The starting design was a nanobody of 116 residues, modelled against a largely helical patch on an unannotated protein from Actinomycetota.

Target sequence, possibly a single domain of the protein: MLPNPLRDRFGYTANLEFYGHEDLATVLVRAAKQLALAAETQAIELIASRSRGTPRVANRLLRRVRDFALVDGAGVITAEVAKKALELYEVDSLGLDRLDKQILEALIVKFQGKPVGLSTLAVAIGEEPDTIESVVEPYLLREGLIQRTSKGRQATSLAYRHLGASESS

Starting nanobody: QLQLVESGGGLVQAGGSMRLSCAASGSISNALMGWHRQAPGKQRELVAAIVGDNTYYDDSVKGRFTISRDNTKNTVYLQMNSLKVEDTAVYYCARVDEDPYLLVYWGQGTQVTVSS

Predicted complex (target, then binder):
Amino acid sequence: MLPNPLRDRFGYTANLEFYGHEDLATVLVRAAKQLALAAETQAIELIASRSRGTPRVANRLLRRVRDFALVDGAGVITAEVAKKALELYEVDSLGLDRLDKQILEALIVKFQGKPVGLSTLAVAIGEEPDTIESVVEPYLLREGLIQRTSKGRQATSLAYRHLGASESS
Amino acid sequence: QLQLVESGGGLVQAGGSMRLSCAASGSISNALMGWHRQAPGKQRELVAAIVGDNTYYDDSVKGRFTISRDNTKNTVYLQMNSLKVEDTAVYYCARVDEDPYLLVYWGQGTQVTVSS
Repeated sequence: MLPNPLRDRFGYTANLEFYGHEDLATVLVRAAKQLALAAETQAIELIASRSRGTPRVANRLLRRVRDFALVDGAGVITAEVAKKALELYEVDSLGLDRLDKQILEALIVKFQGKPVGLSTLAVAIGEEPDTIESVVEPYLLREGLIQRTSKGRQATSLAYRHLGASESS
Repeated sequence: QLQLVESGGGLVQAGGSMRLSCAASGSISNALMGWHRQAPGKQRELVAAIVGDNTYYDDSVKGRFTISRDNTKNTVYLQMNSLKVEDTAVYYCARVDEDPYLLVYWGQGTQVTVSS
């Protein structure tokens, strides 16, 4: 089932309706056709796996991979081309990008693992609170990388392990 | 229209160093920029790319080449160290904008010749 694409502009609805991998791959196949892109199945699967369960992210990553393929001179988006593009854009194996990691690093390092409120976190990383709450936070919560407490957001042991950080405080 | 002008090429002995520049007529701060090369009789290949502070290098040049940029001068650089004869090629600068009105811009190229 596909979400209402008109609501993706607000970010909020897309973050409330996570897609399974197969549904994201279907979205990507259709998007690739609309962009007149030749893409291998393996490339579509790789992009889907990094799309955070979100069609908006999937479409953005596909355009990023397209841009890289144009610079690379590739006629077909292979898994190798997609991998190179994702490396350039710093999208890791969990689909975490630079903003995701900045938030986790702030929670782990800057705030030493203590719970942090949204407004404080937003100031600390230089980002809009709405982007954090509607785009980034739902995915980090879903993957178990942060948790909400009565005193704010806190990184979990999984987040420490993923970033290779020590929990010694 | 946006223009990209490469410079800094020339003749260099193997083991030497050379720095290429790509001056853009407009802002590069949000663009994906790349350096390509094309040896005689071969297909053009991506050597390095940069977007923001993130970089990518082909395995054949890792550790020897460094891509960088200066947004105040709208210029992308390719520092090439430990040059080999097989690095001989015409080097091209490329720009791709992220926006849905995507355009790919290419420079005219600068020749790099590495002599043994």

Residues are numbered sequentially along each chain, not by an antibody scheme. The nanobody's CDR3 gathered Val96, Leu102 and Val104 around target Leu70, while its Glu98 formed a salt bridge with target Arg64. Leu32 of CDR1 and the framework residues His36 and Leu46 converged on target Val71. In CDR2, Val51, Asn54 and Tyr56 surrounded target Leu88.

All structures and outcomes were computed rather than measured, with each mutation's effect inferred from how a structure prediction model judged the interface. Each step mutated the best nanobody so far, the incumbent, and was compared with it.

## Step 1: N54W

N54W was predicted to impair binding and was discarded. Asn54 of CDR2 had rested against target Leu88 and Glu90, where a helix gives way to a loop. With tryptophan, the nanobody could not be placed reliably, perhaps because a broad, rigid ring suited this partly polar site poorly.

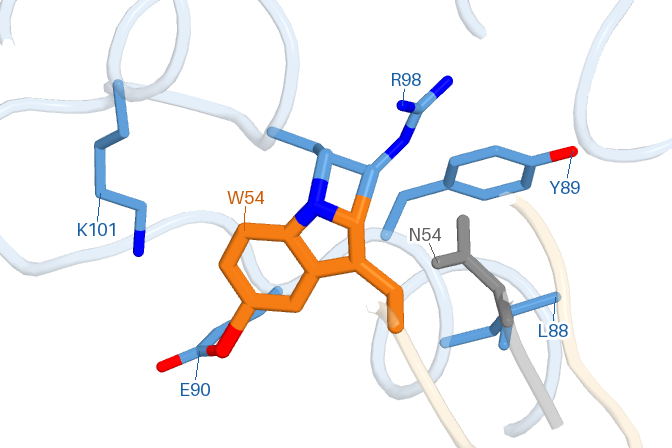
N54W, with the old side chain in gray, the new one in orange, and target Leu88, Tyr89, Glu90, Arg98 and Lys101 in blue. Throughout, dashed lines are the polar contacts of just the one model drawn; a bond that most other predictions lack is treated as absent in the text.

## Step 2: L102P

L102P was predicted to be beneficial, and the variant became the incumbent. The proline in CDR3 touched target Arg66 and Leu70, just as leucine had, so new partners did not explain the gain. Proline restricts its own backbone and may have steadied the loop in a shape that matched the target helix.

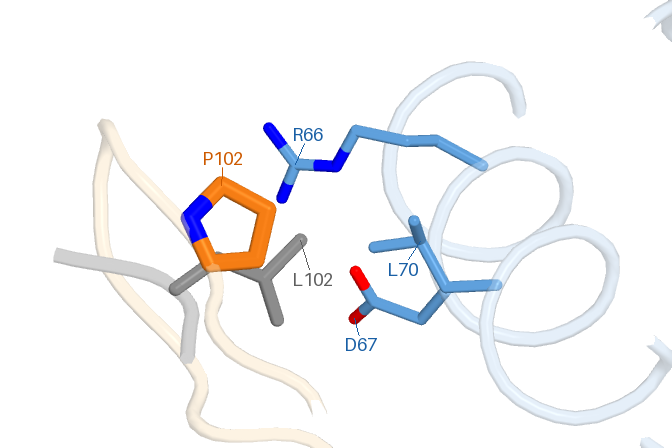
L102P beside target Arg66, Asp67 and Leu70.

## Step 3: Y56L

The prediction for Y56L was neutral, and tyrosine stayed. In the incumbent, Tyr56 of CDR2 lay against target Phe68, Lys84 and Leu88; leucine kept these neighbours and added Glu87. Elsewhere, binder Glu98 gained a salt bridge to target Arg66, while binder Leu46 parted from target Asp72. In this background, an aliphatic side chain apparently could stand in for the ring.

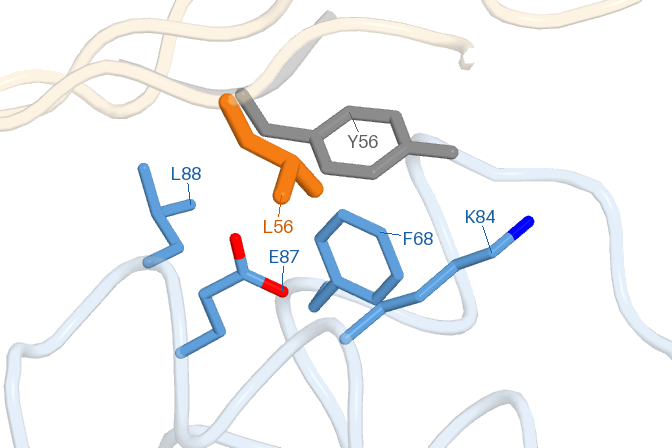
Y56L among target Phe68, Lys84, Glu87 and Leu88.

## Step 4: Y56I

Y56I was predicted to be harmful and was not kept. Isoleucine retained target Lys84 and Leu88 but lost Phe68, which both tyrosine and leucine had reached. Because it branches next to the backbone, it may have been the wrong shape to span the site. A salt bridge gained between binder Glu98 and target Arg64 did not make up the difference.

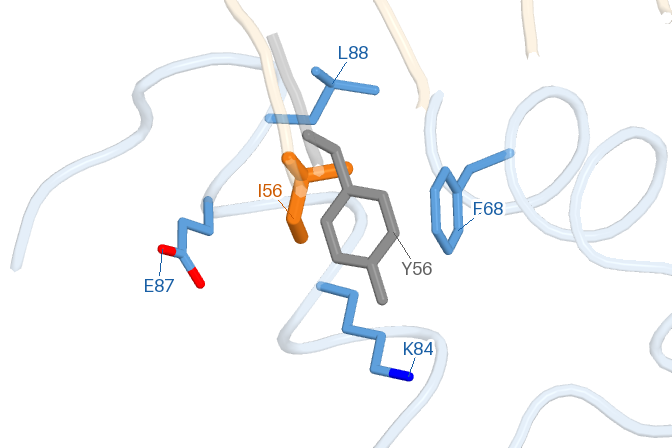
Y56I with target Phe68, Lys84, Glu87 and Leu88.

## Step 5: P102Y

A severe impairment of binding was predicted for P102Y, so Pro102 remained. Whereas proline had sat against target Arg66 and Leu70, the tyrosine variant gave no dependable model of the complex. Added bulk and a freer backbone could both have contributed.

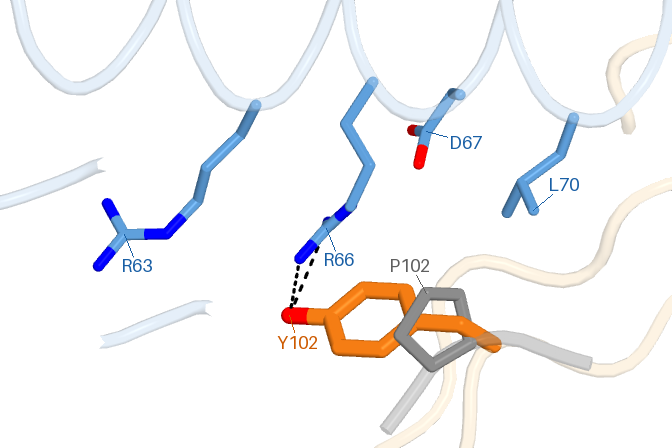
P102Y near target Arg63, Arg66, Asp67 and Leu70.

## Step 6: L32F

L32F was predicted to be strongly deleterious and was rejected. Leu32 of CDR1 had contacted target Asp67 and Val71, one helical turn apart, but with phenylalanine the nanobody's placement became uncertain. Both side chains are hydrophobic, which suggested that the difficulty lay in the size or flatness of the ring.

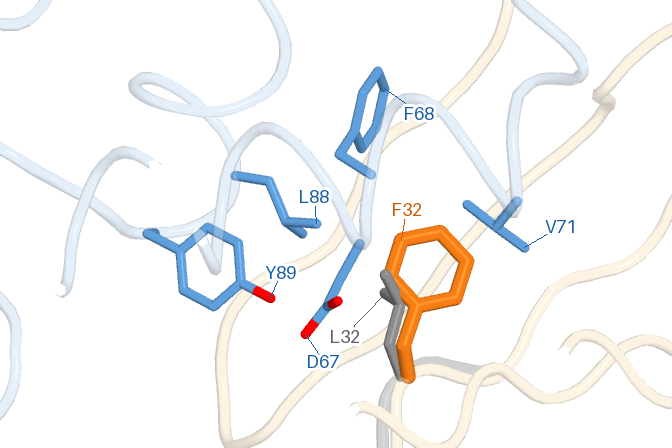
L32F, with the variant laid onto the earlier design's pose, beside target Asp67, Phe68, Val71, Leu88 and Tyr89.

## Step 7: L32W

For L32W, the predicted effect was very harmful, and the incumbent stood. Leucine's fit against target Asp67 and Val71 again gave way to a complex too uncertain to interpret. Together with the phenylalanine result, this pointed to limited room between CDR1 and the helix.

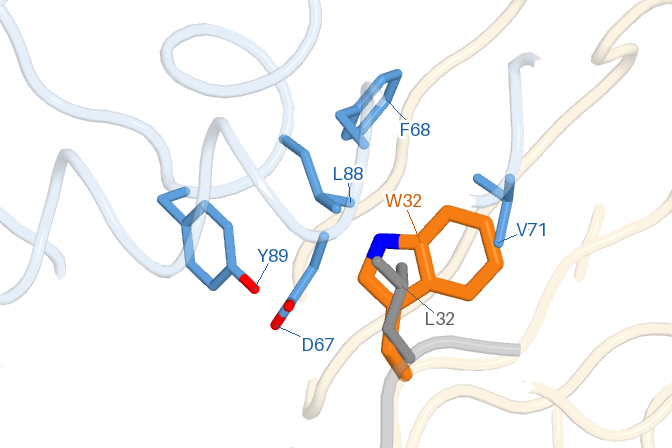
L32W with target Asp67, Phe68, Val71, Leu88 and Tyr89.

## Step 8: P102W

P102W was predicted to impair binding greatly and was dropped. No trustworthy arrangement emerged to replace proline's contacts with target Arg66 and Leu70. As with tyrosine, a large aromatic group seemed hard to accommodate in this part of CDR3.

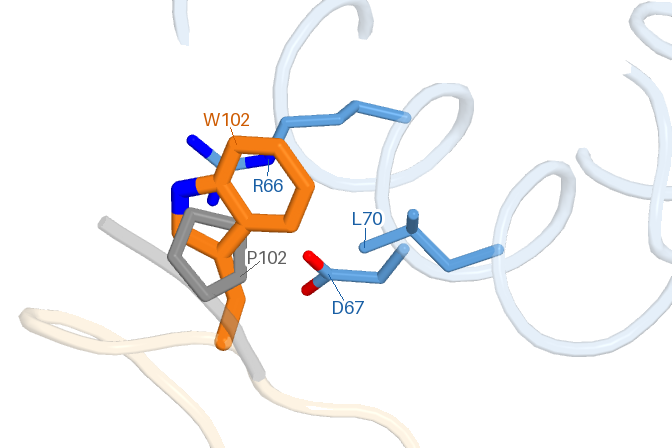
P102W next to target Arg66, Asp67 and Leu70.

## Step 9: V51I

V51I was predicted to improve binding and joined L102P in the incumbent. Like valine, the isoleucine in CDR2 lay against target Leu88 and Tyr89. It preserved valine's branching near the backbone while adding a carbon, and plausibly filled this hydrophobic space more completely. The gain came even though binder Val104 lost contact with target Leu70.

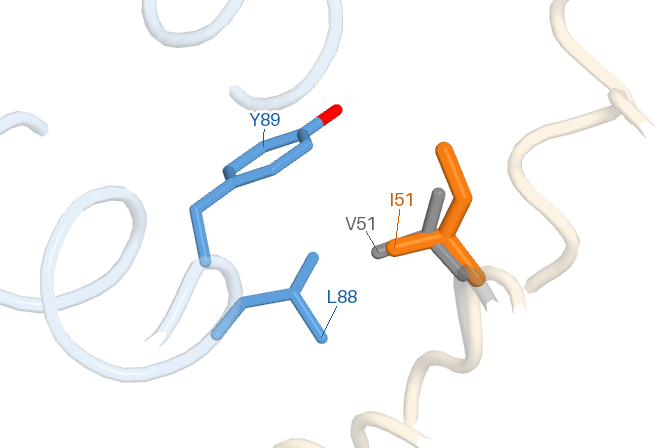
V51I beside target Leu88 and Tyr89.

## Step 10: N54K

N54K, predicted to be helpful, was carried forward with L102P and V51I. By this stage binder Asn54 touched target Leu88 and Glu90 and formed hydrogen bonds to the Leu88 backbone and to target Arg98. Lysine gave up those bonds and lay along Leu88, Tyr89 and Glu90. Meanwhile, binder Asp53 gained a salt bridge to Arg98, and binder Val104 returned to target Leu70.

Lysine's flexible hydrocarbon stem and positive tip may have suited a site with both nonpolar and acidic residues. The benefit could also have been indirect, through leaving Arg98 free to pair with Asp53.

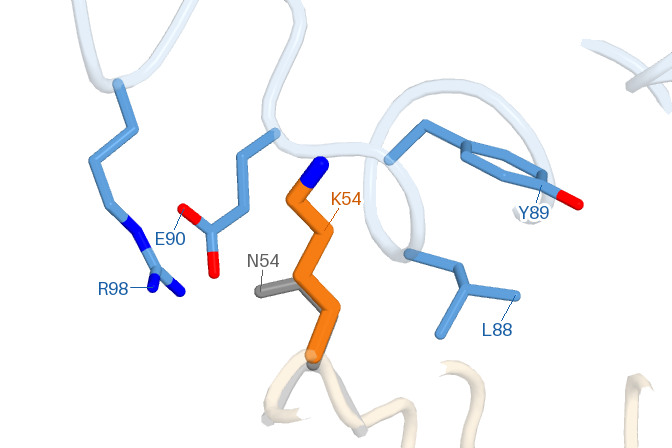
N54K with target Leu88, Tyr89, Glu90 and Arg98.

## Step 11: Y56L

Y56L, made on the new incumbent, was predicted to be strongly deleterious and was set aside. Leucine touched the same target residues as tyrosine: Phe68, Lys84, Glu87 and Leu88. The differences lay around it. Salt bridges from binder Asp53 to target Arg98 and from binder Lys62 to target Glu87 disappeared, and binder Lys54 left Leu88, although binder Leu32 gained Phe68.

The same mutation had been predicted to be neutral in step 3. With Ile51 and Lys54 present, the tyrosine may have become important for holding its neighbours in position, a reminder that tolerance in one background need not transfer to another.

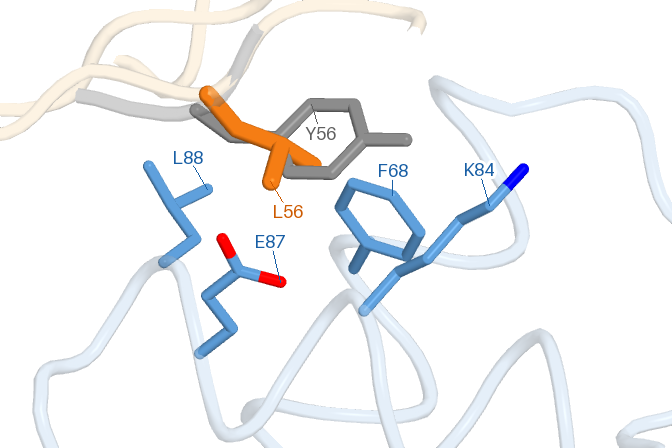
Y56L amid target Phe68, Lys84, Glu87 and Leu88.

## Step 12: P102N

The prediction for P102N was harmful, leaving proline in place. Asparagine kept the contacts with target Arg66 and Leu70 and added a hydrogen bond to target Asp67, but the backbone of binder Pro100 lost its hydrogen bond to Arg66. The new polar contact apparently did not repay the disturbance to the loop.

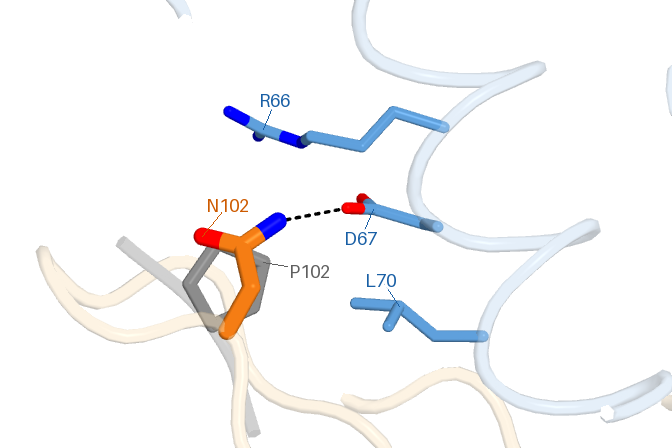
P102N beside target Arg66, Asp67 and Leu70.

## Step 13: L32F

L32F was again predicted to impair binding severely, and leucine was retained. Binder Leu32 had still rested on target Asp67 and Val71, and the phenylalanine variant once more lacked a credible docking arrangement. The intervening mutations in CDR2 had seemingly made no room for a ring in CDR1.

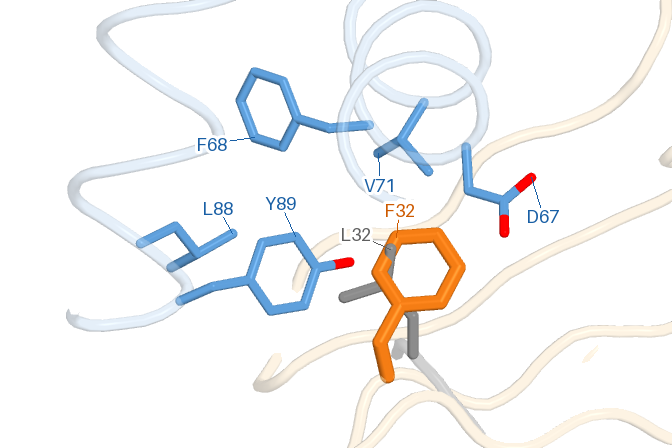
L32F near target Asp67, Phe68, Val71, Leu88 and Tyr89.

## Step 14: V96I

V96I was predicted to be highly deleterious and went no further. Val96 of CDR3 had nestled among target Asp67, Leu70 and Val71, whereas the isoleucine variant could not be positioned with confidence. The same exchange had been favored at position 51, but here valine may already have filled the available space.

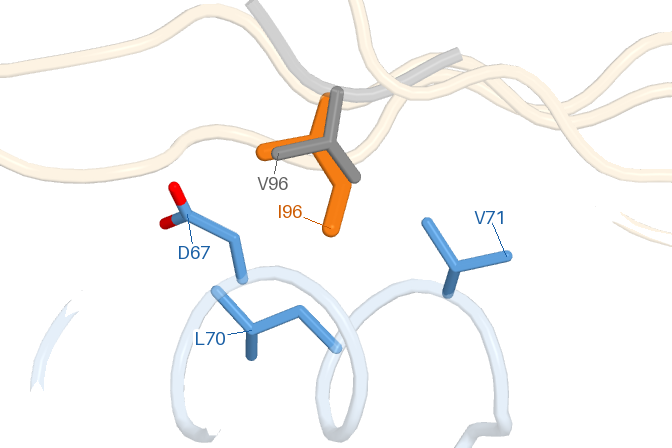
V96I with target Asp67, Leu70 and Val71.

## Step 15: P102L

P102L, a return to the starting residue, was predicted to be very harmful and was rejected. Leucine still touched target Arg66 and Leu70, but the hydrogen bond from the binder's Pro100 backbone to Arg66 was lost. Binder Val96 also drew away from target Asp67, and binder Lys54 from target Leu88. These scattered losses supported the inference that proline acted through loop shape and the seating of the whole nanobody.

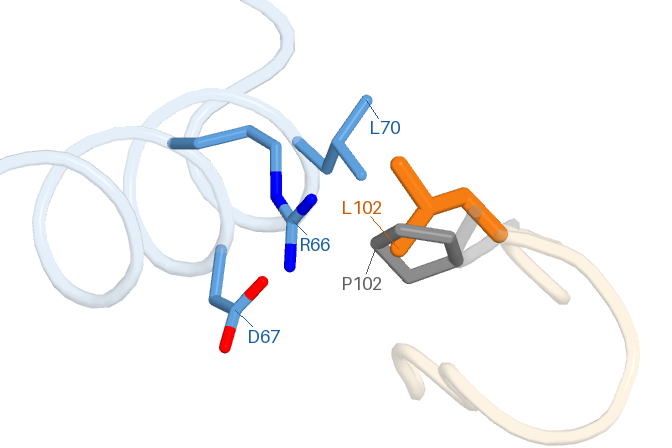
P102L next to target Arg66, Asp67 and Leu70.

## Step 16: I51L

With I51L, binding was predicted to be greatly impaired, so isoleucine stayed. Leucine held on to target Tyr89 but lost Leu88, which both valine and isoleucine had reached. Since leucine and isoleucine are isomers, the position of the branch probably mattered more than volume.

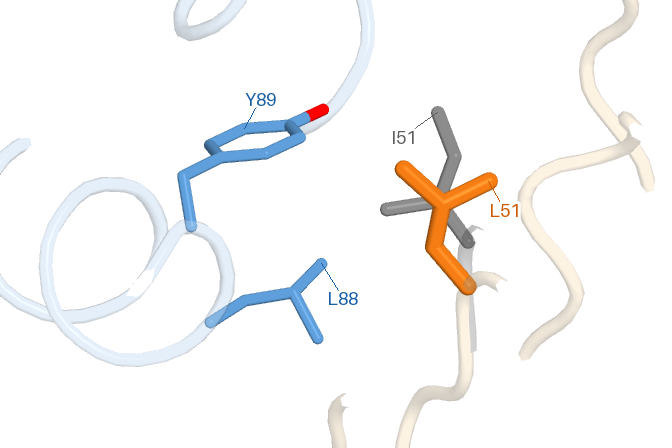
I51L beside target Leu88 and Tyr89.

## Step 17: P102K

P102K was predicted to be harmless but no improvement, and the incumbent was unchanged. Lysine kept proline's contacts with target Arg66 and Leu70 and formed a salt bridge with target Asp67, although its charge came close to the similarly charged Arg66. The binder's Pro100 backbone lost its hydrogen bond to Arg66, while binder Asp99 gained a salt bridge to that arginine and binder His36 gained packing against target Val71. These additions may have offset the loss of proline's constraint.

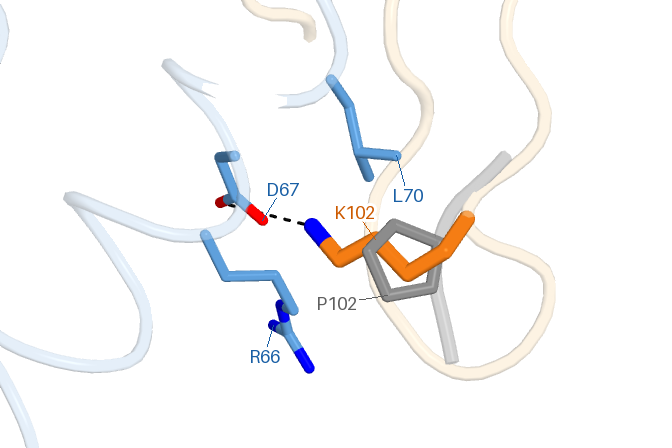
P102K with target Arg66, Asp67 and Leu70.

## The resulting design

The best design overall carried V51I+N54K+L102P. It was predicted to improve greatly on the binding of the starting nanobody, although confidence in its modelled interface was only moderate.

Final nanobody: QLQLVESGGGLVQAGGSMRLSCAASGSISNALMGWHRQAPGKQRELVAAIIGDKTYYDDSVKGRFTISRDNTKNTVYLQMNSLKVEDTAVYYCARVDEDPYPLVYWGQGTQVTVSS

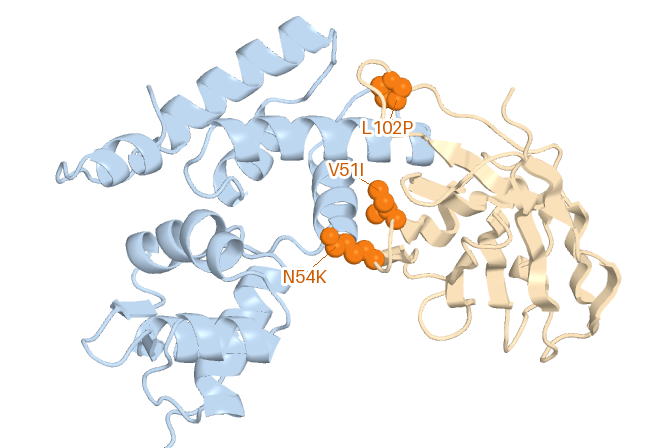
The whole final complex, with the target in pale blue, the binder in pale orange and the side chains changed by V51I+N54K+L102P as orange spheres.

Along the target helix bearing Asp67, Leu70 and Val71, the predictions favored modest aliphatic side chains: leucine at binder position 32 and valine at 96. Aromatic rings at 32, and even one more carbon at 96, were changes to avoid. At 102 they favored proline, accompanied by a hydrogen bond from the nearby loop backbone to target Arg66. Lysine, pairing with target Asp67, was a comparable alternative, whereas asparagine fared worse and leucine, tyrosine and tryptophan could cost much more. Framework His36 and Leu46 also met this helix, but were never varied.

Around target Leu88 and Tyr89, the predictions favored isoleucine at binder position 51, ahead of valine and well ahead of leucine, and a flexible lysine at 54 over asparagine or tryptophan. Tyrosine was the dependable choice at 56, where isoleucine was disfavored and leucine was tolerated only before CDR2 changed. Overall, they favored closely fitted hydrophobic contacts flanked by salt bridges to target Glu87 and Arg98, without added aromatic bulk at the positions tested.